A tyrosine on one strand of the target, a flavin reductase from Gammaproteobacteria, offers a binder both an aromatic ring to lean on and a partner for hydrogen bonds. The starting design, an 88-residue minibinder, met it with a helix and a loop. All structures and binding outcomes described here came from computer prediction, not from measurement.

Target sequence: MSDKEQELSSALKQGMRYLASGVCIITAQMPDGERVAMTASSVTSVSDNPPSLLVCVNQQAKLDMALTHTDKFNVNILSRDQEDLSNNCARPSQGDSRFQSGNWVKDSNSDIYYLEDALAVFLCEKKKVVAHGTHNIYIGDIWKVHVSDGSSNILVYANGAYHYL

Starting binder sequence: GLSPFNKEMKEYFEKRYKEAKELYEKLSKEGGKLSKEELLKIKNRLDEISQEFGEIDMNLFPEIDSSKLAEFQKMYPNAAKILAELLK

Computed backbone of the complex, before any changes:
């Protein structure tokens, strides 16, 4: 990597620290039925007609393998009470370790797990994939939403730390 | 300050990067002398490390050394090419 590329990469990383993001866990399933979870901040709404969002996933992640072969995924919007789950779904997994804590419920229509007590859950079907660099952008149409009463703080990440709004 | 979990993730990354670098150096220097079984073990381990790194949201862990990540991103495809040649 050239010195100019390293300088840009470092500046990008520093700049992105200021972009506060809600913390999510994305859940899906491998074709063989193995459940997958991954902590992510690269989620945003796309349109309300159709109801849709996008997620950015590294092409090397297990979640990317799941989404190249299947089309259902859930986006779990985390509360402050789920910070430990966020950490658990970000650290290296061993077997089914990411699902060993948390109030995971299997959706009977999609078979994709979601967090019953998340602030919100968007149940999605992949509609488009756009590859760029190391990542794939998955645009998903939202076909069901679970929304909590909103009593718990939102889990936010900014400037190298979790925050609670 | 660096949270305990962010410190944990930084240390985990550094350990995996060191392991990946050692495997790549062994492959580059001695790959032609390794058995098919040994080559497959290296391939599987590098693939695991690559997957683990892909699951780290770099926006959440800004203390991870981006220069080492970039070196891994160069090293891994090169290792895959060497492994494909030797395992054919």

That tyrosine is target Tyr157. The binder's first helix also lay against target Asn87, Arg91 and Pro92, and its second against target Gln60, Ala61 and Lys62. The following loop reached target Ser41, Lys13 and Arg17 before leading into a third helix. Every replacement below was made in the binder, on the running best.

## Round 1: Phe5Thr and Lys74Met

With Phe5Thr and Lys74Met, the design underperformed the start in silico. In the first helix, Phe5 had rested against target Asn87 and Arg91, while the smaller threonine held no lasting contact. Met74, in the third helix, settled against target Met1, which lysine had only grazed. The lost aromatic surface may have outweighed that gain.

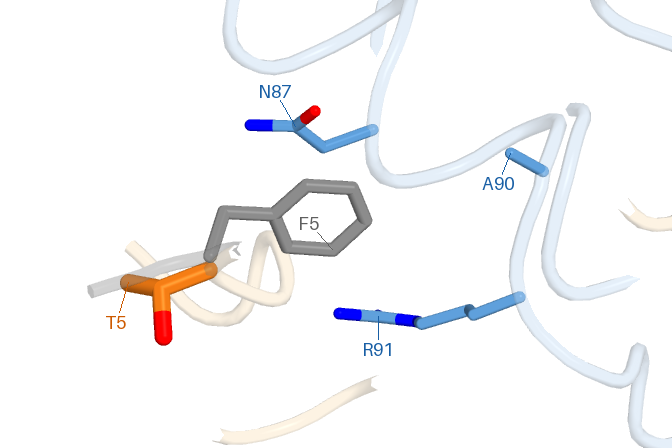
Phe5Thr near target Asn87, Ala90 and Arg91, with the old side chain in gray, the new one in orange and target residues in blue. Each close-up shows one of several predicted models, with close polar atoms joined by dashes; the discussion ignores those that don't recur across predictions.

## Round 2: Tyr12Phe and Met58Leu

Tyr12Phe and Met58Leu left the ranking about level, and neither was kept. Phenylalanine covered target Pro92 as tyrosine had, suggesting that this first-helix contact needs the ring more than the hydroxyl. Loop position 58 had no steady partner before or after.

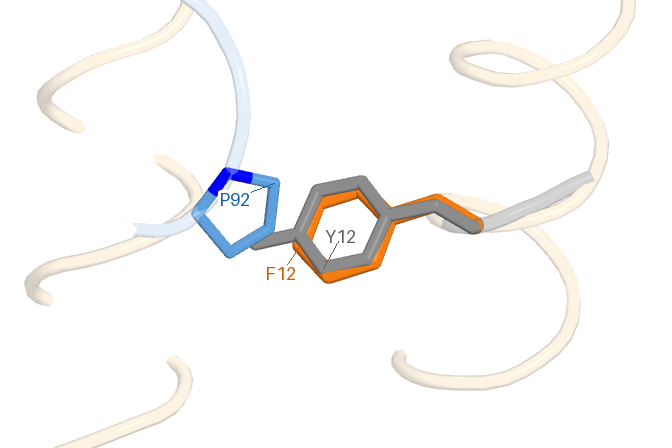
Tyr12Phe beside target Pro92.

## Round 3: Asp65Ser and Tyr76Phe

The predicted effect of Asp65Ser and Tyr76Phe was strongly negative. Asp65 in the loop had only brushed target Lys13, as Tyr76 in the third helix had target Gln60. The variant could not be placed on the target with confidence, a result those faint contacts do not explain.

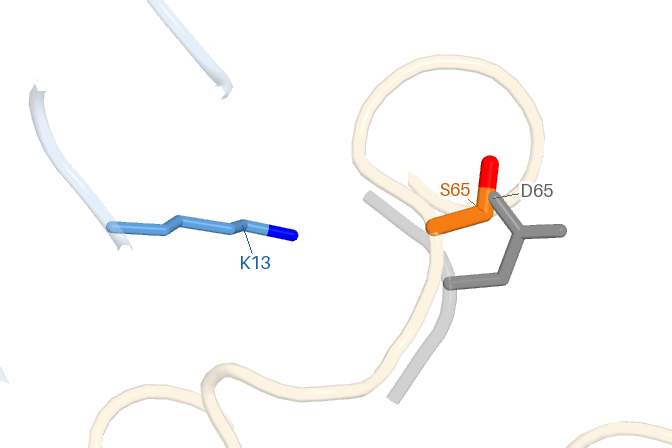
Asp65Ser near target Lys13.

## Round 4: Ser50Tyr and Lys74Met

Ser50Tyr with Lys74Met ranked lower than the running best. In the second helix, Ser50 had hydrogen-bonded to target Gln60; tyrosine lay against that residue and made a backbone hydrogen bond with it. However, binder Gln51 lost target Lys62, and binder Glu55 lost target Met38 and Ala61, so the bulky ring may have shifted the helix. Met74 found no steady partner this time.

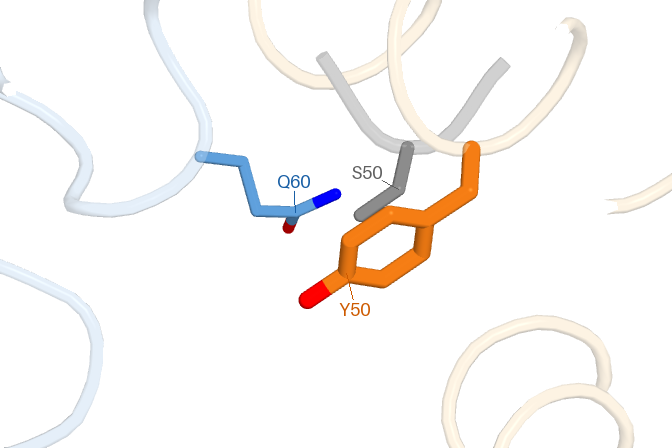
Ser50Tyr beside target Gln60.

## Round 5: Glu8Asp and Glu63Asp

Together, Glu8Asp and Glu63Asp were expected to reduce affinity. Glu8 in the first helix had formed a salt bridge with target Arg91, and Glu63 in the loop with target Arg17. Both bridges disappeared. Aspartate has the same charge but is one carbon shorter, so reach probably mattered.

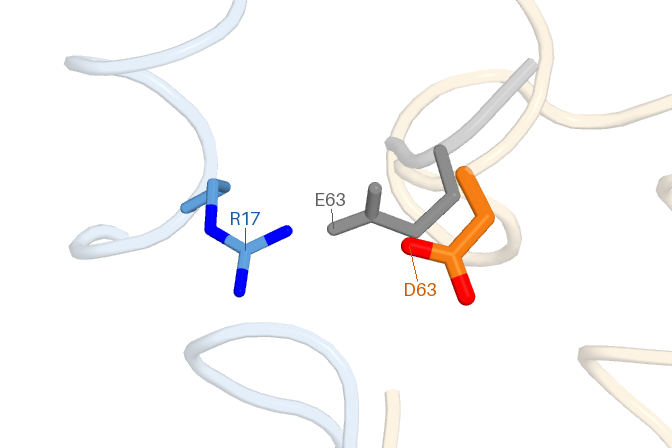
Glu63Asp near target Arg17.

## Round 6: Met58Gln and Ala70Leu

The variant carrying Met58Gln and Ala70Leu outperformed the start in silico and became the running best. In the third helix, leucine made a nonpolar contact with target Met1, which alanine had scarcely reached. Position 58 stayed free of the target, while nearby Leu60 gained target Ala40 and Ser41. The added packing is a plausible cause, though neither replacement was tested alone.

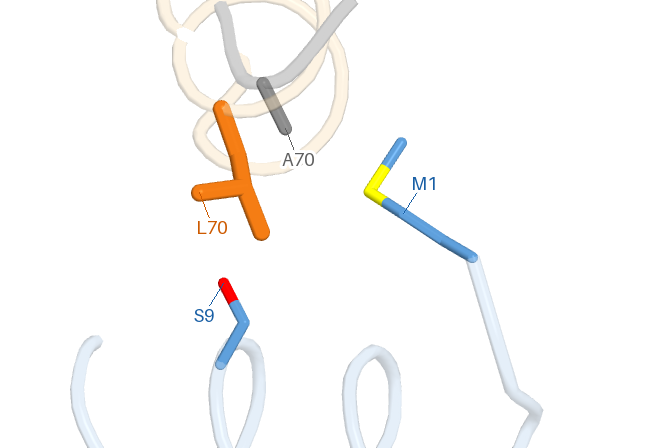
Ala70Leu with target Met1 and Ser9.

## Round 7: Glu55Ala and Lys74Val

Glu55Ala and Lys74Val ranked far lower, and the model found no reliable placement for the binder. Glu55, in the second helix, had touched target Met38 and Ala61, hydrogen-bonded to the backbone of target Lys62 and paired with target Arg98. Lys74 had by now formed a salt bridge with target Glu5. Small nonpolar side chains cannot supply those polar interactions, and either loss could have contributed.

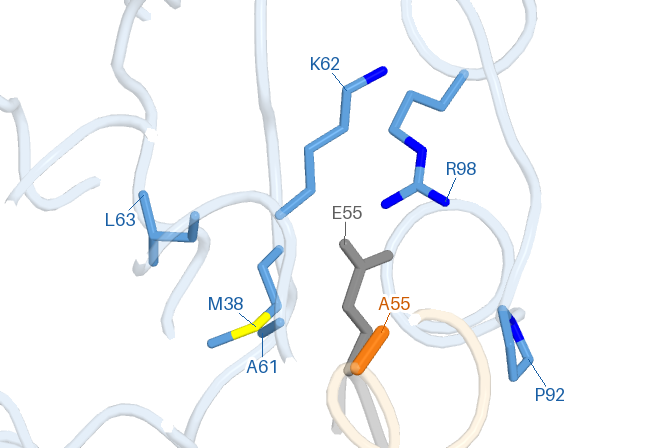
Glu55Ala among target Met38, Ala61, Lys62, Leu63, Pro92 and Arg98.

## Round 8: Phe5Asn and Glu52Gln

Phe5Asn and Glu52Gln were expected to reduce affinity sharply. Asn5 still touched target Asn87, but offered target Arg91 a hydrogen bond in place of a ring. In the second helix, Gln52 let go of target Pro92, and the binder's Glu63 also lost target Arg17. As in round 1, a small polar residue seemed a poor substitute for Phe5.

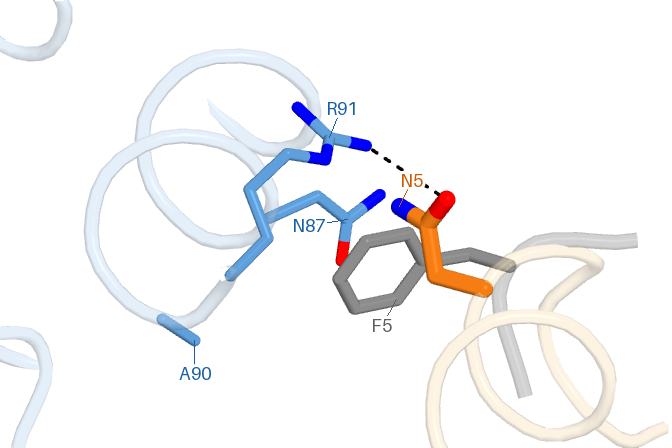
Phe5Asn with target Asn87, Ala90 and Arg91.

## Round 9: Asn6Leu and Ser50Glu

Asn6Leu combined with Ser50Glu underperformed the running best in silico. Asn6, in the first helix, had hydrogen-bonded to the backbone of target Gly160, which a leucine side chain cannot do. Glu50 touched target Gln60 without serine's hydrogen bond. The first helix gained packing around target Arg91 and Pro92, but apparently too little to offset these losses and others along the second helix.

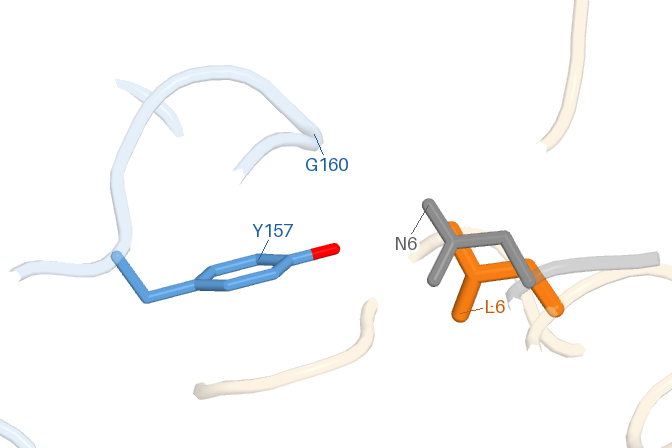
Asn6Leu near target Tyr157 and Gly160.

## Round 10: Glu55Asp and Glu71Asp

For Glu55Asp and Glu71Asp the predicted effect was positive, and both were carried forward. Asp55 kept the hydrogen bond to the backbone of target Lys62 but gave up target Met38, Ala61 and Arg98. Position 71, in the third helix, had no steady partner in either form. Binder Asp57 gained hydrogen bonds to target Ser42, and Phe13 reached target Pro92. The shorter acid at 55 may have let the neighbouring loop seat more closely.

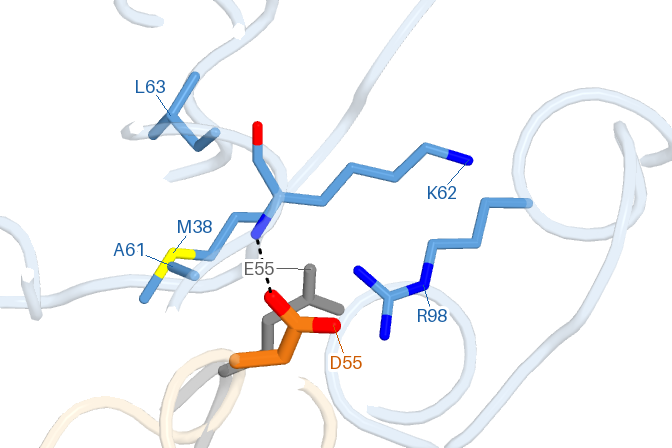
Glu55Asp among target Met38, Ala61, Lys62, Leu63 and Arg98.

## Round 11: Gly54Asn and Glu63Val

Gly54Asn and Glu63Val underperformed by a wide margin in silico. Gly54, in the second helix, had skimmed target Met38, Asn58, Gln60 and Ala61. Asparagine pressed against target Gln60, while binder Ser50 lost its hydrogen bond there and Gln51 lost target Lys62, hinting at too little room. Uncharged Val63 also gave up the bridge to target Arg17.

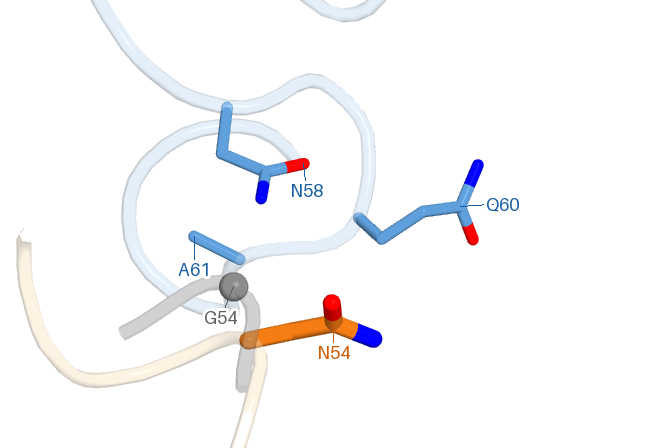
Gly54Asn beside target Asn58, Gln60 and Ala61.

## Round 12: Met9Ile and Gln51Trp

With Met9Ile and Gln51Trp, the design ranked much lower. Met9, in the first helix, had lain against target Ala90, whereas the branched isoleucine only grazed target Arg91 and Pro92. Trp51 kept target Lys62 and added target Met65, but binder Asp57 lost its bond to the backbone of target Ser42. The large ring may have gained surface at the expense of the loop's fit.

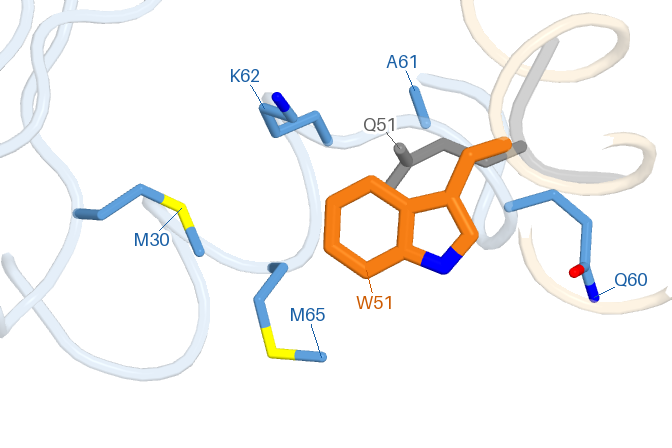
Gln51Trp with target Met30, Gln60, Ala61, Lys62 and Met65.

## Round 13: Asn6Asp and Phe61Arg

Asn6Asp and Phe61Arg had a negative predicted effect. Asp6, lacking asparagine's donor group, lost the hydrogen bond to target Gly160. In the loop, Phe61 had nestled against target Ala90 and Tyr157, with a backbone hydrogen bond to the latter. Arginine bonded to target Asn87 and Tyr162 instead, seemingly a poor exchange for aromatic packing.

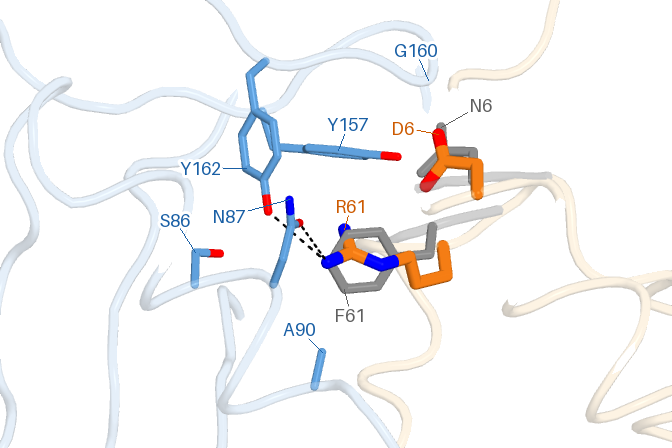
Phe61Arg and Asn6Asp with target Ser86, Asn87, Ala90, Tyr157, Gly160 and Tyr162.

## Round 14: Leu60Gln and Pro62Met

Leu60Gln and Pro62Met were expected to leave affinity about unchanged, and the running best stood. Glutamine at loop position 60 lost target Thr39 and Ala40, but stayed against target Ser41 and Tyr157 and bonded to the serine's backbone. Met62 traded proline's packing against target Lys13 and Tyr157 for a backbone hydrogen bond with that lysine. Polar gains may have balanced the lost packing.

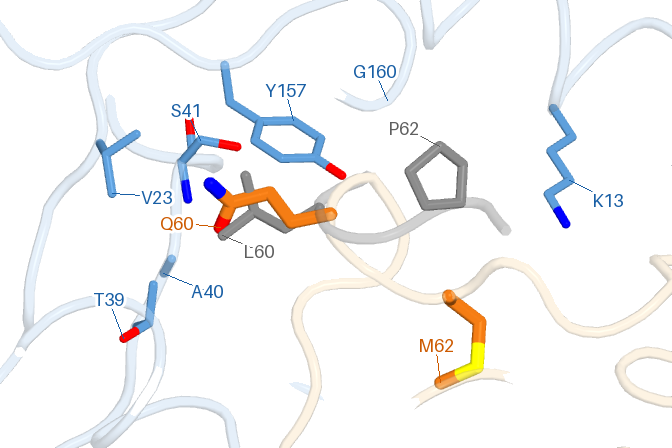
Leu60Gln and Pro62Met with target Lys13, Val23, Thr39, Ala40, Ser41, Tyr157 and Gly160.

## Round 15: Pro62His and Ser67Ala

Pro62His with Ser67Ala ranked higher and became the running best. His62 gave up proline's packing and only brushed target Lys13, while Ala67, in the third helix, came faintly within reach of target Met1. Binder Met9 gained target Pro92, but Ser50 lost its hydrogen bond to target Gln60, and Asp57 one to target Ser41. These contacts do not account for the improvement.

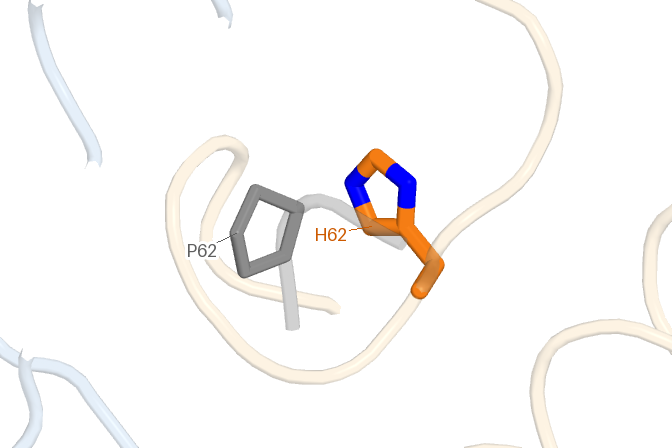
Pro62His, with the old binder laid onto the new pose and no target residue close enough to draw.

## Round 16: Leu60Phe and Glu63Ile

The pair Leu60Phe and Glu63Ile was expected to reduce affinity. Phe60 reached target Val23 and kept target Thr39 and Tyr157, but left target Ala40 and Ser41. Its neighbour Phe61 lost the backbone hydrogen bond to target Tyr157, suggesting crowding. Ile63, like aspartate and valine before it, made no bridge to target Arg17.

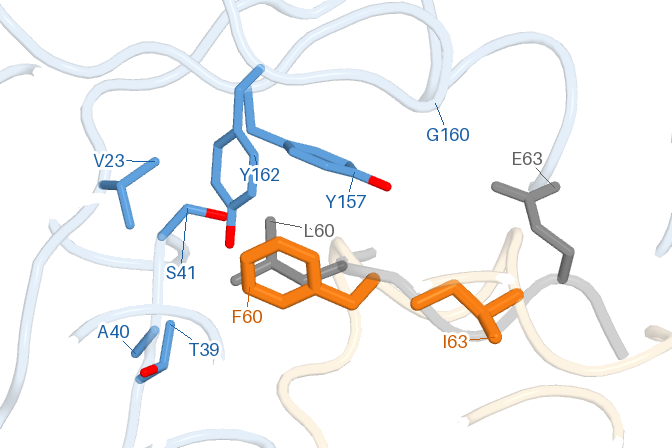
Leu60Phe and Glu63Ile with target Val23, Thr39, Ala40, Ser41, Tyr157, Gly160 and Tyr162.

## Round 17: Asp57Leu and Tyr76His

Asp57Leu and Tyr76His had a large negative predicted effect. Asp57 had sat against target Ala40 and hydrogen-bonded to the backbones of target Ser41 and Ser42 and to the latter's side chain. Leucine cannot accept such bonds and merely grazed target Asn58. His76 lost only a faint touch on target Gln60, so the aspartate is the likelier cause, although round 3 also changed Tyr76 and fared badly.

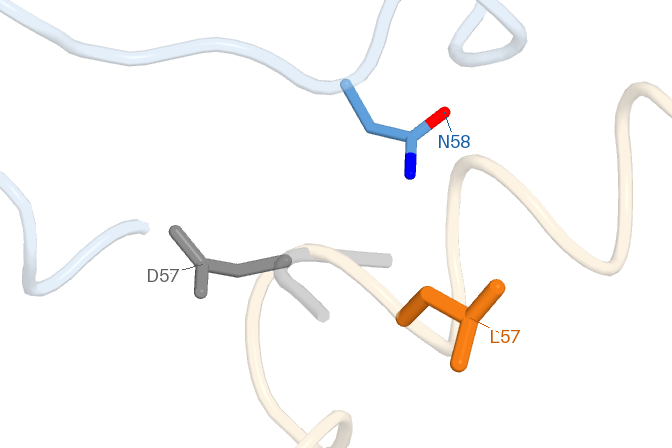
Asp57Leu near target Asn58, with the old binder laid onto the new pose.

## Round 18: Phe61Leu and Leu70Phe

Phe61Leu and Leu70Phe ranked lower than the running best. Phe61 had fitted among target Thr39, Ala90, Tyr157 and Tyr162, while leucine left them all and only brushed target Lys13. Phe70 added target Ser9 to the existing contacts with target Met1 and Glu5. With round 13, this suggests that position 61 needs a ring, and that hydrophobicity alone is insufficient.

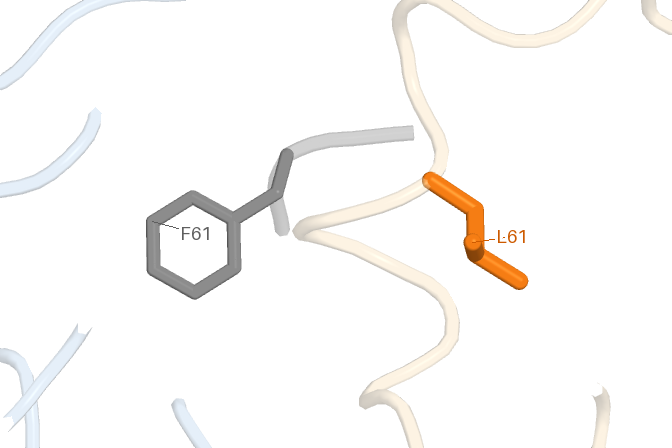
Phe61Leu, with the old binder laid onto the new pose and no target residue close enough to draw.

## What the target wants

The best design overall came from round 15 and carried Met58Gln, Ala70Leu, Glu55Asp, Glu71Asp, Pro62His and Ser67Ala. It ranked far higher than the start, and its interface was predicted with confidence.

Final binder sequence: GLSPFNKEMKEYFEKRYKEAKELYEKLSKEGGKLSKEELLKIKNRLDEISQEFGDIDQNLFHEIDSAKLLDFQKMYPNAAKILAELLK

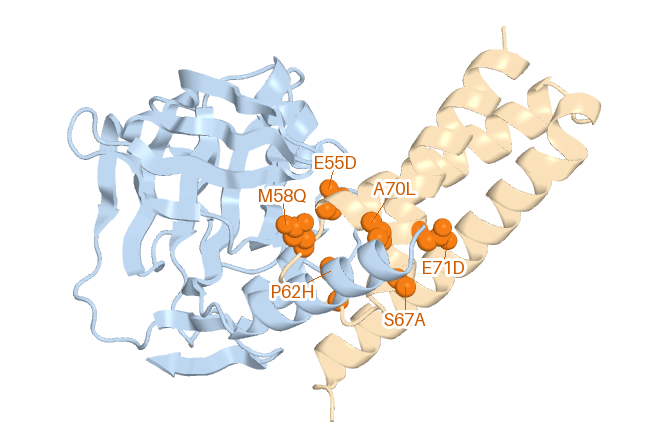
The final complex, with the target in pale blue, the binder in pale orange and side chains that differ from the start as orange spheres.

Because replacements came in pairs, each preference is an inference. In the binder's loop, the predictions favored Asp57 against target Ser41 and Ser42, leucine or perhaps glutamine at 60, an aromatic ring at 61 beside target Tyr157 and Tyr162, and a glutamate at 63 long enough to reach target Arg17.

In the first helix, they favored Phe5 and Glu8 against target Arg91, Asn6 bonding to target Gly160, and Met9 and a ring at 12 over target Pro92. The second helix did best with Asp55 at the backbone of target Lys62, and the third with Leu70 against target Met1 and Lys74 paired with target Glu5.

The predictions disfavored added bulk at binder positions 50, 51, 54 and 60, nonpolar substitutes for the interface acids, and loss of the rings at 5 and 61.